# Single changes to a minibinder against MutS

The target is the DNA mismatch repair protein MutS from Bacteroidota, possibly just one domain of it.

Target sequence: MPVGFPEPVPTHQESFNVTGLYDPCLALTAGHQLVGNDISGDKKLLFIITGVNRGGKSTFLRSVGIAQLMMQSGIFVAATKFKSNPAGHIATHFKKEEDRSMNSGKFDEELHRMNEIVRHLKKGDFVLFNESFAATNEKEGSDVATQIVSALQLSNIKVFFVTHLYDFAFSYYQNKTDSILFLQASREKDTQIGKLTEGFPLPTSFAEDLYNKIFE

Starting minibinder: DDDEENTYERTIYPRDRDGRNVELTFRFNENRMILTIRVDTEGEDLIRIYEIHLDPDVHRMYVEYSEEPRN

Structure prediction before any mutation:
């Protein structure tokens, strides 16, 4: 398993630059070397990740959190190169598959969890979102995600958001600033499967999939 | 207690560690991720242990540090 020694960055220089970032837990379980991710995140506070299949969603977010904590512990990281700012906390807001309660929907539960998380967030923290705010219609979920993420950006909190909410991702793309990085998972046959590359949120990949269903 | 791989161990030697022997052990326990990193530094009487958790009950990832006597 390849490992590297990280480069901590002073707090006033926002950075997240990684080469060959992987999830060591998955690598151990799979018994072979994984495809690592390369991210050039100088001055980036918001990372919007789309197109990740079901198998890769929490694995990528896990790889980020593990490498960050390993760096801050002063040992090594599961990456060839890893350059990041120290973080106070790494909060997680992941989609749940649990049974429904009698009185509330999944969306209400997602909002409650976000409120619990916000109470403990401080400047310099990370928040990792996995398919959050998807338990309602896309417009309402996207509107709520935008409000929450915008508040986190104002609080100088680094956000990694894996999502299929196109309206959410595209609204940030339309108002893109230098603090936002858009990543998407590679498609079949064009690049290494599951590797993240810089890319725009694309409705056409959804439309192409729907087209294939209808005319096949 | 989960039916997935509960413990998987691998010893590695991080590059550029002044020639010291450093052994690391990775383990997964239950439905939460617990990555245990054991650092065995030559010449020390204790082993340093870093446990990295992904804990669904507290909605965060964190590390816990502990020490064990050598042997």
């Amino acid at each position: 398993m390849p490992v590297g020694f990280p480069e901590p960055v002073p707090t006033h220089q926002e950075s997240f630059n990684v080469t060959g970032l992987y999830d060591p837990c998955l690598a151990l379980t799979a018994g072979h070397q994984l495809v690592g991710n390369d991210i050039s995140g100088d001055k980036k506070l918001l990372f919007i990740i789309t197109g990740v299949n079901r198998g890769g969603k929490s694995t990528f977010l896990r790889s980020v959190g593990i490498a960050q904590l390993m760096m801050q512990s002063g040992i090594f990281v599961a990456a060839t190169k890893f350059k990041s700012n120290p973080a106070g906390h790494i909060a997680t807001h992941f989609k749940k598959e649990e049974d429904r309660s009698m009185n509330s929907g999944k969306f209400d539960e997602e909002l409650h969890r976000m409120n619990e998380i916000v109470r403990h967030l401080k400047k310099g923290d990370f928040v990792l979102f996995n398919e959050s705010f998807a338990a309602t219609n896309e417009k309402e979920g996207s509107d709520v995600a935008t409000q929450i993420v915008s508040a986190l950006q104002l609080s100088n909190i680094k956000v990694f958001f894996v999502t299929h909410l196109y309206d959410f991702a595209f609204s940030y793309y339309q108002n893109k600033t230098d603090s936002i990085l858009f990543l998407q998972a590679s498609r079949e046959k064009d690049t290494q499967i599951g590797k993240l590359t810089e890319g725009f949120p694309l409705p056409t990949s959804f439309a192409e999939d729907l087209y294939n269903k209808i005319f096949e | 207690d989960d039916d997935e791989e509960n413990t998987y161990e691998r010893t590695i030697y991080p590059r550029d560690r002044d020639g010291r022997n450093v052994e690391l052990t990775f383990r997964f326990n239950e439905n939460r991720m617990i990555l245990t990193i054991r650092v065995d530094t030559e010449g020390e009487d204790l082993i340093r242990i870093y446990e990295i958790h992904l804990d669904p009950d507290v909605h965060r990832m964190y590390v816990e540090y502990s020490e064990e006597p050598r042997n």

Every structure and binding outcome here was predicted by computation, and none was measured.

1. Y8R, in the binder's first strand, ranked level with the starting design, which remained the reference. The tyrosine had only grazed target L28, whereas the arginine lay against target T29, and binder R10 gained a hydrogen bond to the backbone of target L28. The new contacts brought no net benefit.

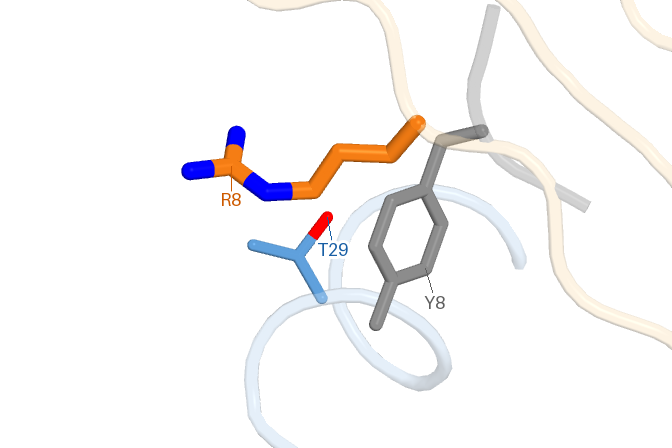
Y8R near target T29, with the old binder overlaid on the new pose, the old side chain in gray, the new one in orange and target residues in blue. The close-ups each come from a single predicted structure, whose polar contacts are dashed; only those that persist from model to model count as bonds in the text.

2. I52V, in the fourth strand, left predicted binding about the same and was not kept. Valine is a methylene shorter than isoleucine, but it still reached target I66 and L69. This hydrophobic helix surface apparently accepted either branched side chain.

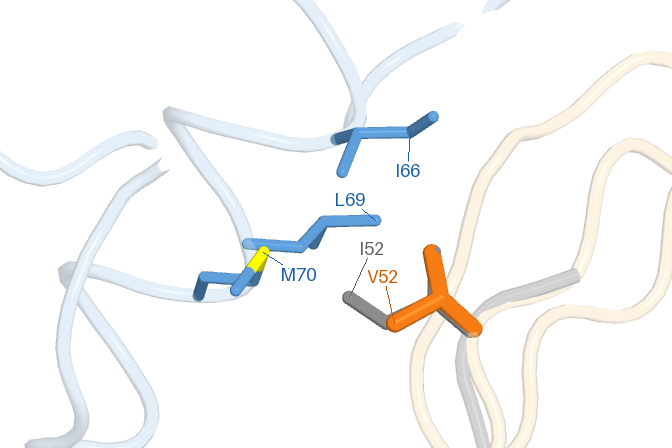
I52V with target I66, L69 and M70.

3. R10V, in the first strand, also ranked alongside the reference and was set aside. Valine rested on target L28 as arginine had, while binder R17 lost its contact with target F5. A leucine offers only nonpolar surface, so the arginine's charge was probably contributing little there.

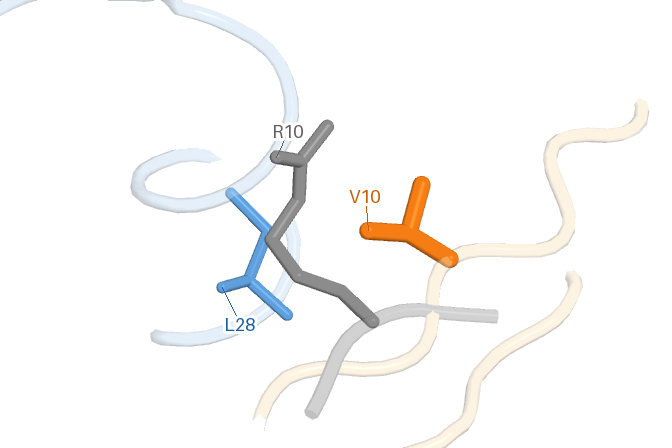
R10V beside target L28, with the old binder overlaid on the new pose.

4. I37W, in the third strand, was expected neither to help nor to hurt, and the isoleucine stayed. Tryptophan kept the contacts with target M70 and I75 and extended to S73. Elsewhere, binder I52 reached target M70 and the backbone of binder N29 hydrogen-bonded to target R62, but binder Y50 lost target I75. The patch had room for a large ring, though the gains and the loss may have cancelled.

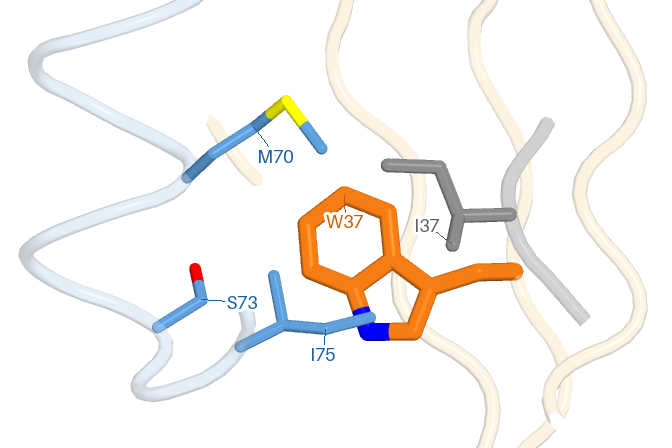
I37W with target M70, S73 and I75.

5. F26A, in the second strand, was predicted to strengthen binding and became the reference. The phenylalanine had leaned on target L28, and the alanine sat against target C25 instead. Binder L24 took up the contact with L28, binder F28 reached target R62, and the backbone of binder N29 formed a hydrogen bond to that same arginine. The ring may have been holding the sheet away from the target's C25–T29 helix, so that removing it let the neighbours settle closer.

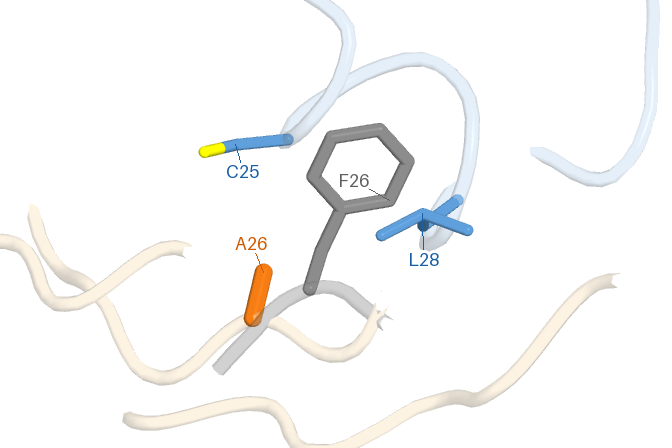
F26A with target C25 and L28, the old binder overlaid on the new pose.

6. R17P, in the loop after the first strand, made no appreciable difference to the ranking and was dropped. Arginine had lain against target F5, while proline found no consistent partner, and binder N31 and P56 both lost touch with target F94. The contacts do not explain why these losses cost so little.

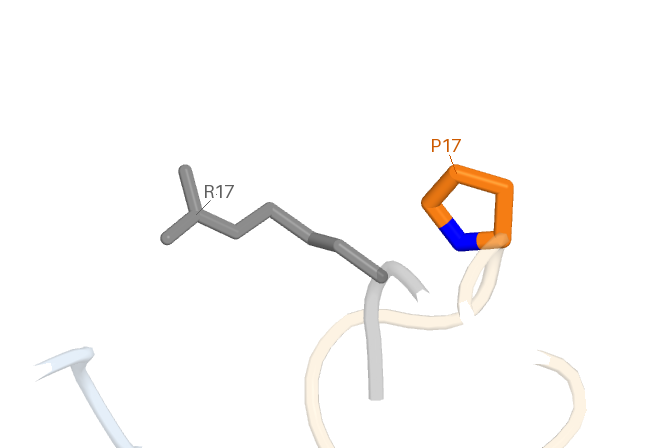
R17P, with the old binder overlaid on the new pose and no target residue near enough to show.

7. R60K, in the loop after the fourth strand, ranked about even with the reference and was not adopted. Both residues hydrogen-bonded to target T92 through their backbone, an interaction that one long basic side chain should allow as readily as another. Binder P14 also picked up target V3, without evident benefit.

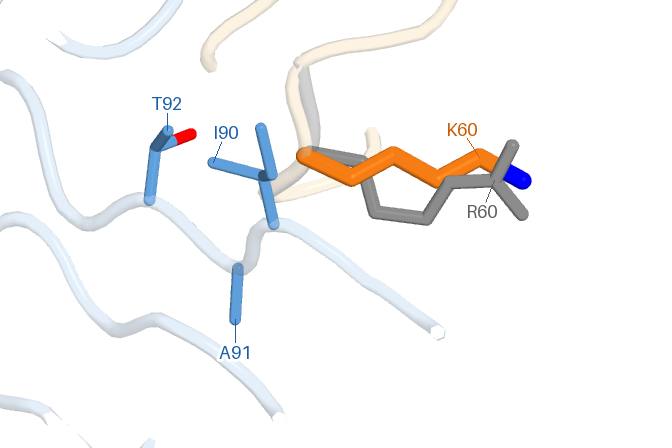
R60K alongside target I90, A91 and T92.

8. L24R, in the second strand, was expected to bind about as well as the reference, which stayed in place. The leucine had packed against target L28, but the pose shifted and the arginine lay against target F5 and F76, whose aromatic rings can suit a flat guanidinium group. Binder A26, I37 and I52 gained target L28, F76 and M70 respectively, while binder R10, I12 and V22 lost target L28, M1 and F76. One arrangement seemed to have been traded for an equivalent one.

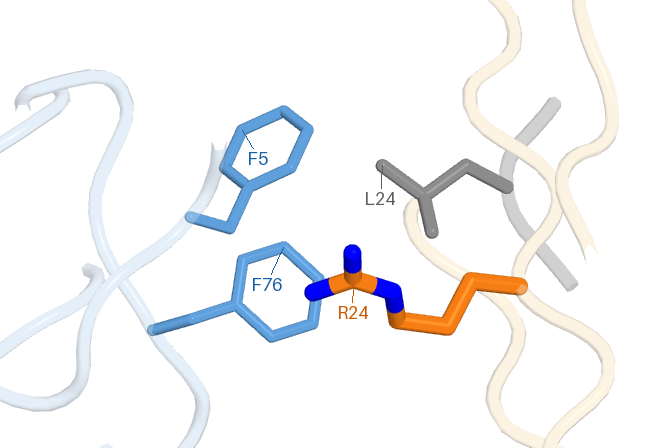
L24R with target F5 and F76, the old binder overlaid on the new pose.

9. L24K, at the same position, was expected to be a far weaker binder and was discarded. Where leucine had rested on target L28, there were no new contacts to read, because the variant could not be placed reliably on the target. Charge alone cannot account for this, since arginine was tolerated. Perhaps lysine's compact ammonium group was harder to accommodate in these nonpolar surroundings and could not stack on the phenylalanines as arginine might.

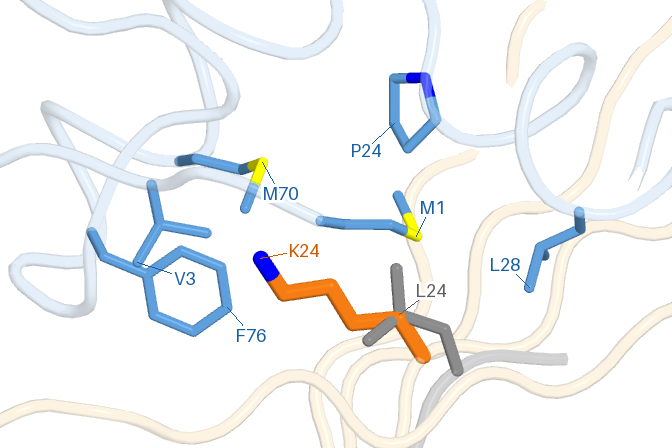
L24K overlaid on the earlier design's pose, among target M1, V3, P24, L28, M70 and F76.

10. F28Y, in the second strand, ranked higher and became the reference, carrying F26A with it. Phenylalanine had packed against target C25 and R62. Tyrosine kept C25, added target T29 and hydrogen-bonded to R62, so its hydroxyl plausibly gave the arginine a polar partner while the ring went on packing. The pose shifted too: binder R10 moved from target L28 to M1, binder I12 moved from target M1 to V3, binder P14 gained target V3, and binder L24 left target L28. The benefit may therefore have owed something to this reseating as well as to the hydrogen bond.

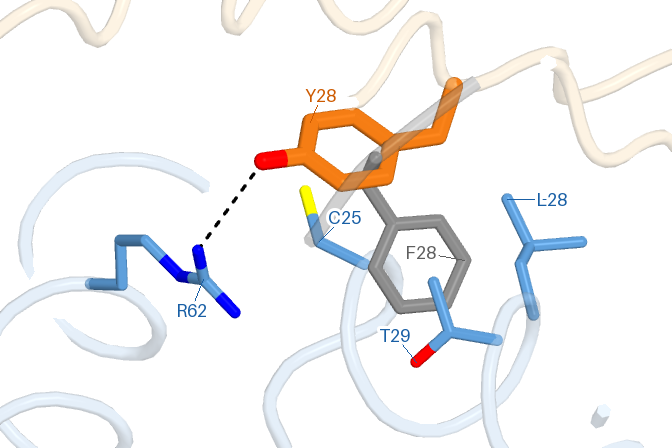
F28Y with target C25, L28, T29 and R62, the old binder overlaid on the new pose.

11. P56S, in the loop after the fourth strand, was predicted to weaken binding, so the proline stayed. Its ring had packed against target F94, which serine scarcely reached. Binder L24 and A26 regained target L28 and C25, and binder Y28 hydrogen-bonded to the C25 backbone, but binder R10, I12 and P14 lost their hold on target M1 and V3. Proline both stiffens a loop and pairs well with an aromatic ring, and serine probably gave up both advantages.

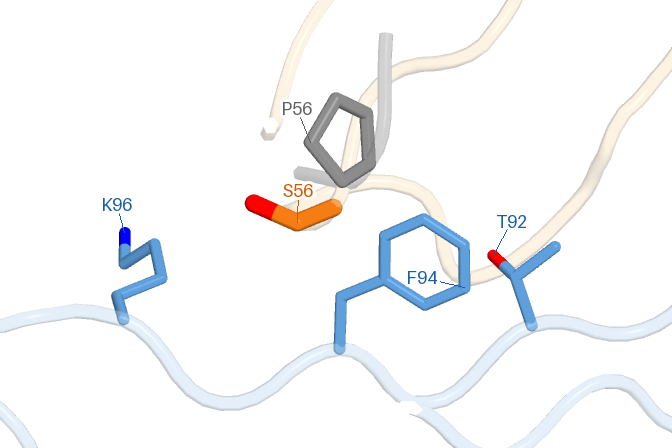
P56S with target T92, F94 and K96.

12. R60V, in the same loop, left the ranking essentially unchanged and was not carried forward. Arginine had lain against target H89 and made its backbone hydrogen bond to T92, whereas valine only brushed target I90, A91 and T92. Together with R60K, this suggested that the side chain here mattered little.

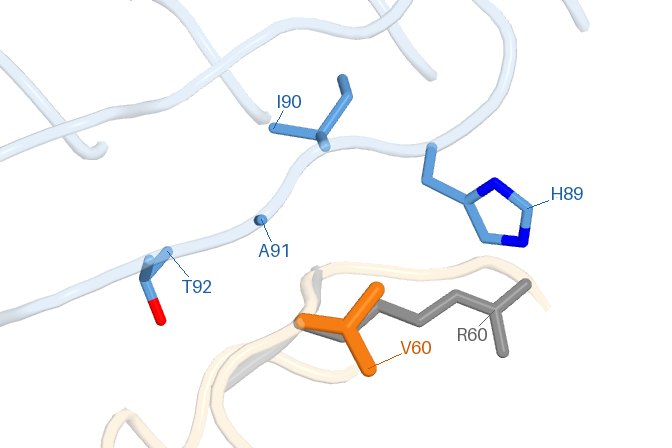
R60V beside target H89, I90, A91 and T92.

13. P56E, also in that loop, ranked lower than the reference and was rejected. In place of proline's simple contact with target F94, glutamate packed against T92 and F94 and hydrogen-bonded to T92 and the F94 backbone. The pose shifted, with binder R20 bonding to the backbone of target I75 and binder L24 and A26 returning to target L28 and C25. Meanwhile binder Y8, R10 and I12 lost target L28, M1 and V3. Both replacements of P56 thus pulled the distant first strand off the target's N-terminal end, hinting that proline helped set the angle of the whole binder in a way that local hydrogen bonds could not replace.

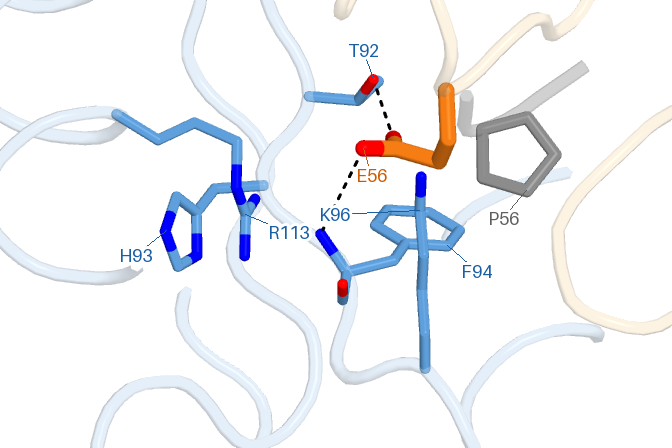
P56E with target T92, H93, F94, K96 and R113.

14. E30V, in the loop after the second strand, had no real effect on predicted binding and was left out. Glutamate and valine each just skimmed target T29. At the rim of the interface, exchanging a charge for a nonpolar group presumably buried too little to matter.

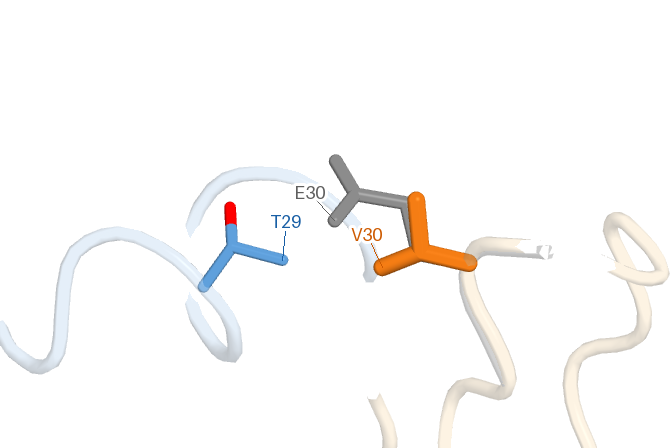
E30V near target T29.

15. Y50L, in the fourth strand, ranked on a par with the reference, and the tyrosine was retained. Leucine covered the same target residues, S73 and I75, and binder V39 joined it on I75. The site appeared to need only nonpolar bulk, with no special role for the ring or its hydroxyl.

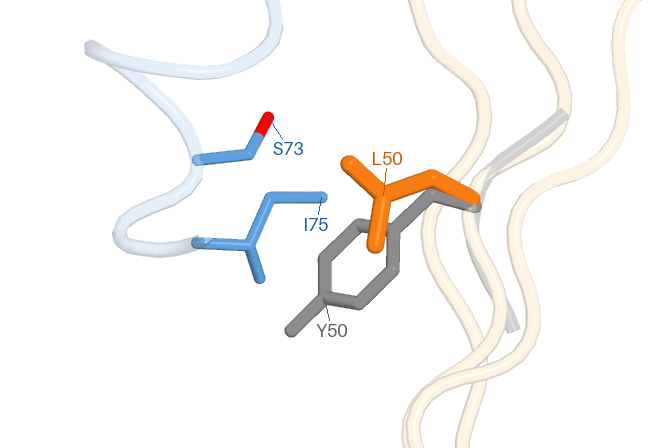
Y50L against target S73 and I75.

16. R27I, in the second strand, was expected to leave binding much as it was, and the reference stood. Neither side chain made more than glancing contact with target L28. Side chains alternate faces along a strand, so position 27 probably pointed away from the face occupied by binder A26 and Y28.

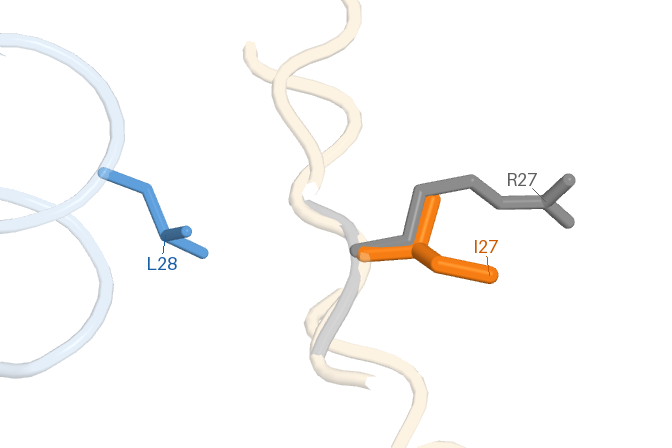
R27I near target L28.

17. D16N, in the loop after the first strand, ranked no differently and was not kept. Aspartate and asparagine both sat at the fringe of target F5 and F76. Removing the charge while preserving the shape apparently meant little at that distance.

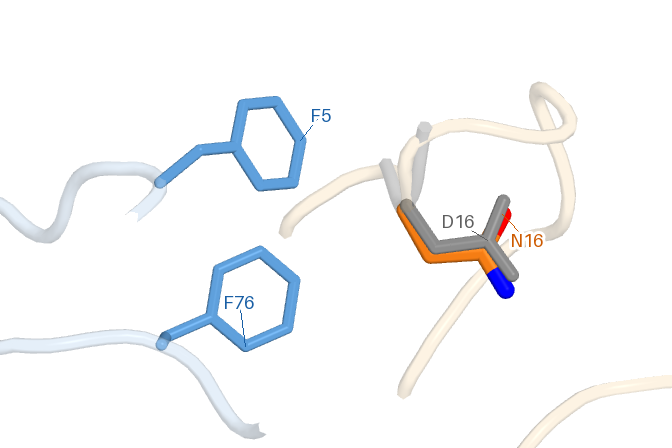
D16N near target F5 and F76.

The best design was the one from trial 10, carrying F26A and F28Y. It ranked far higher than the starting design, and its interface was predicted with confidence.

Final sequence: DDDEENTYERTIYPRDRDGRNVELTARYNENRMILTIRVDTEGEDLIRIYEIHLDPDVHRMYVEYSEEPRN

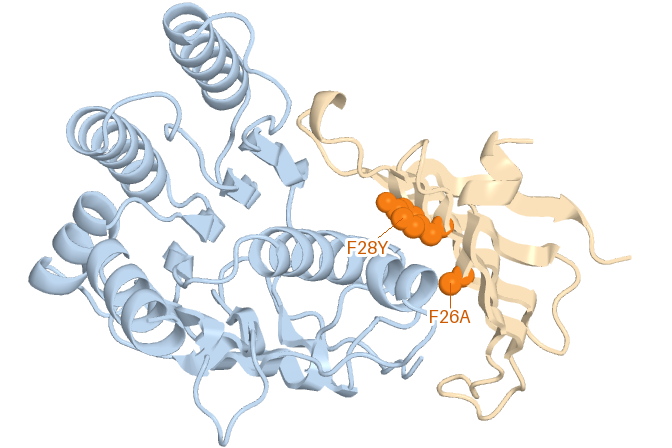
The whole final complex, with the target in pale blue, the binder in pale orange and the side chains that differ from the start as orange spheres.

For this target, the predictions favor a sheet that lies close against the C25–T29 helix. That meant a small residue at binder position 26, where alanine outranked phenylalanine, and a tyrosine at 28, which could pack on target C25 and T29 while hydrogen-bonding to R62. They also favor proline at binder 56, beside target F94.

The target's hydrophobic patch of I66, M70 and I75 was covered by binder L35, I37, Y50 and I52, and the last three each accepted a nonpolar side chain of a different size. Binder H59 and M61 made backbone-to-backbone hydrogen bonds with target T92 and I90, with H59 also resting on target R113 and I117, and M61 on G65 and L128. Neither was varied, so their importance is inferred from the model alone. At the other end, binder R10, I12 and P14 lay on target M1 and V3, and binder V22 and L24 on target F76.

The predictions argue against lysine at binder 24, phenylalanine at 26, and serine or glutamate at 56, even where the replacement adds hydrogen bonds. The changes tried at binder positions 8, 10, 16, 17, 27, 30 and 60 were neutral, so those look like places with some freedom but little expected gain.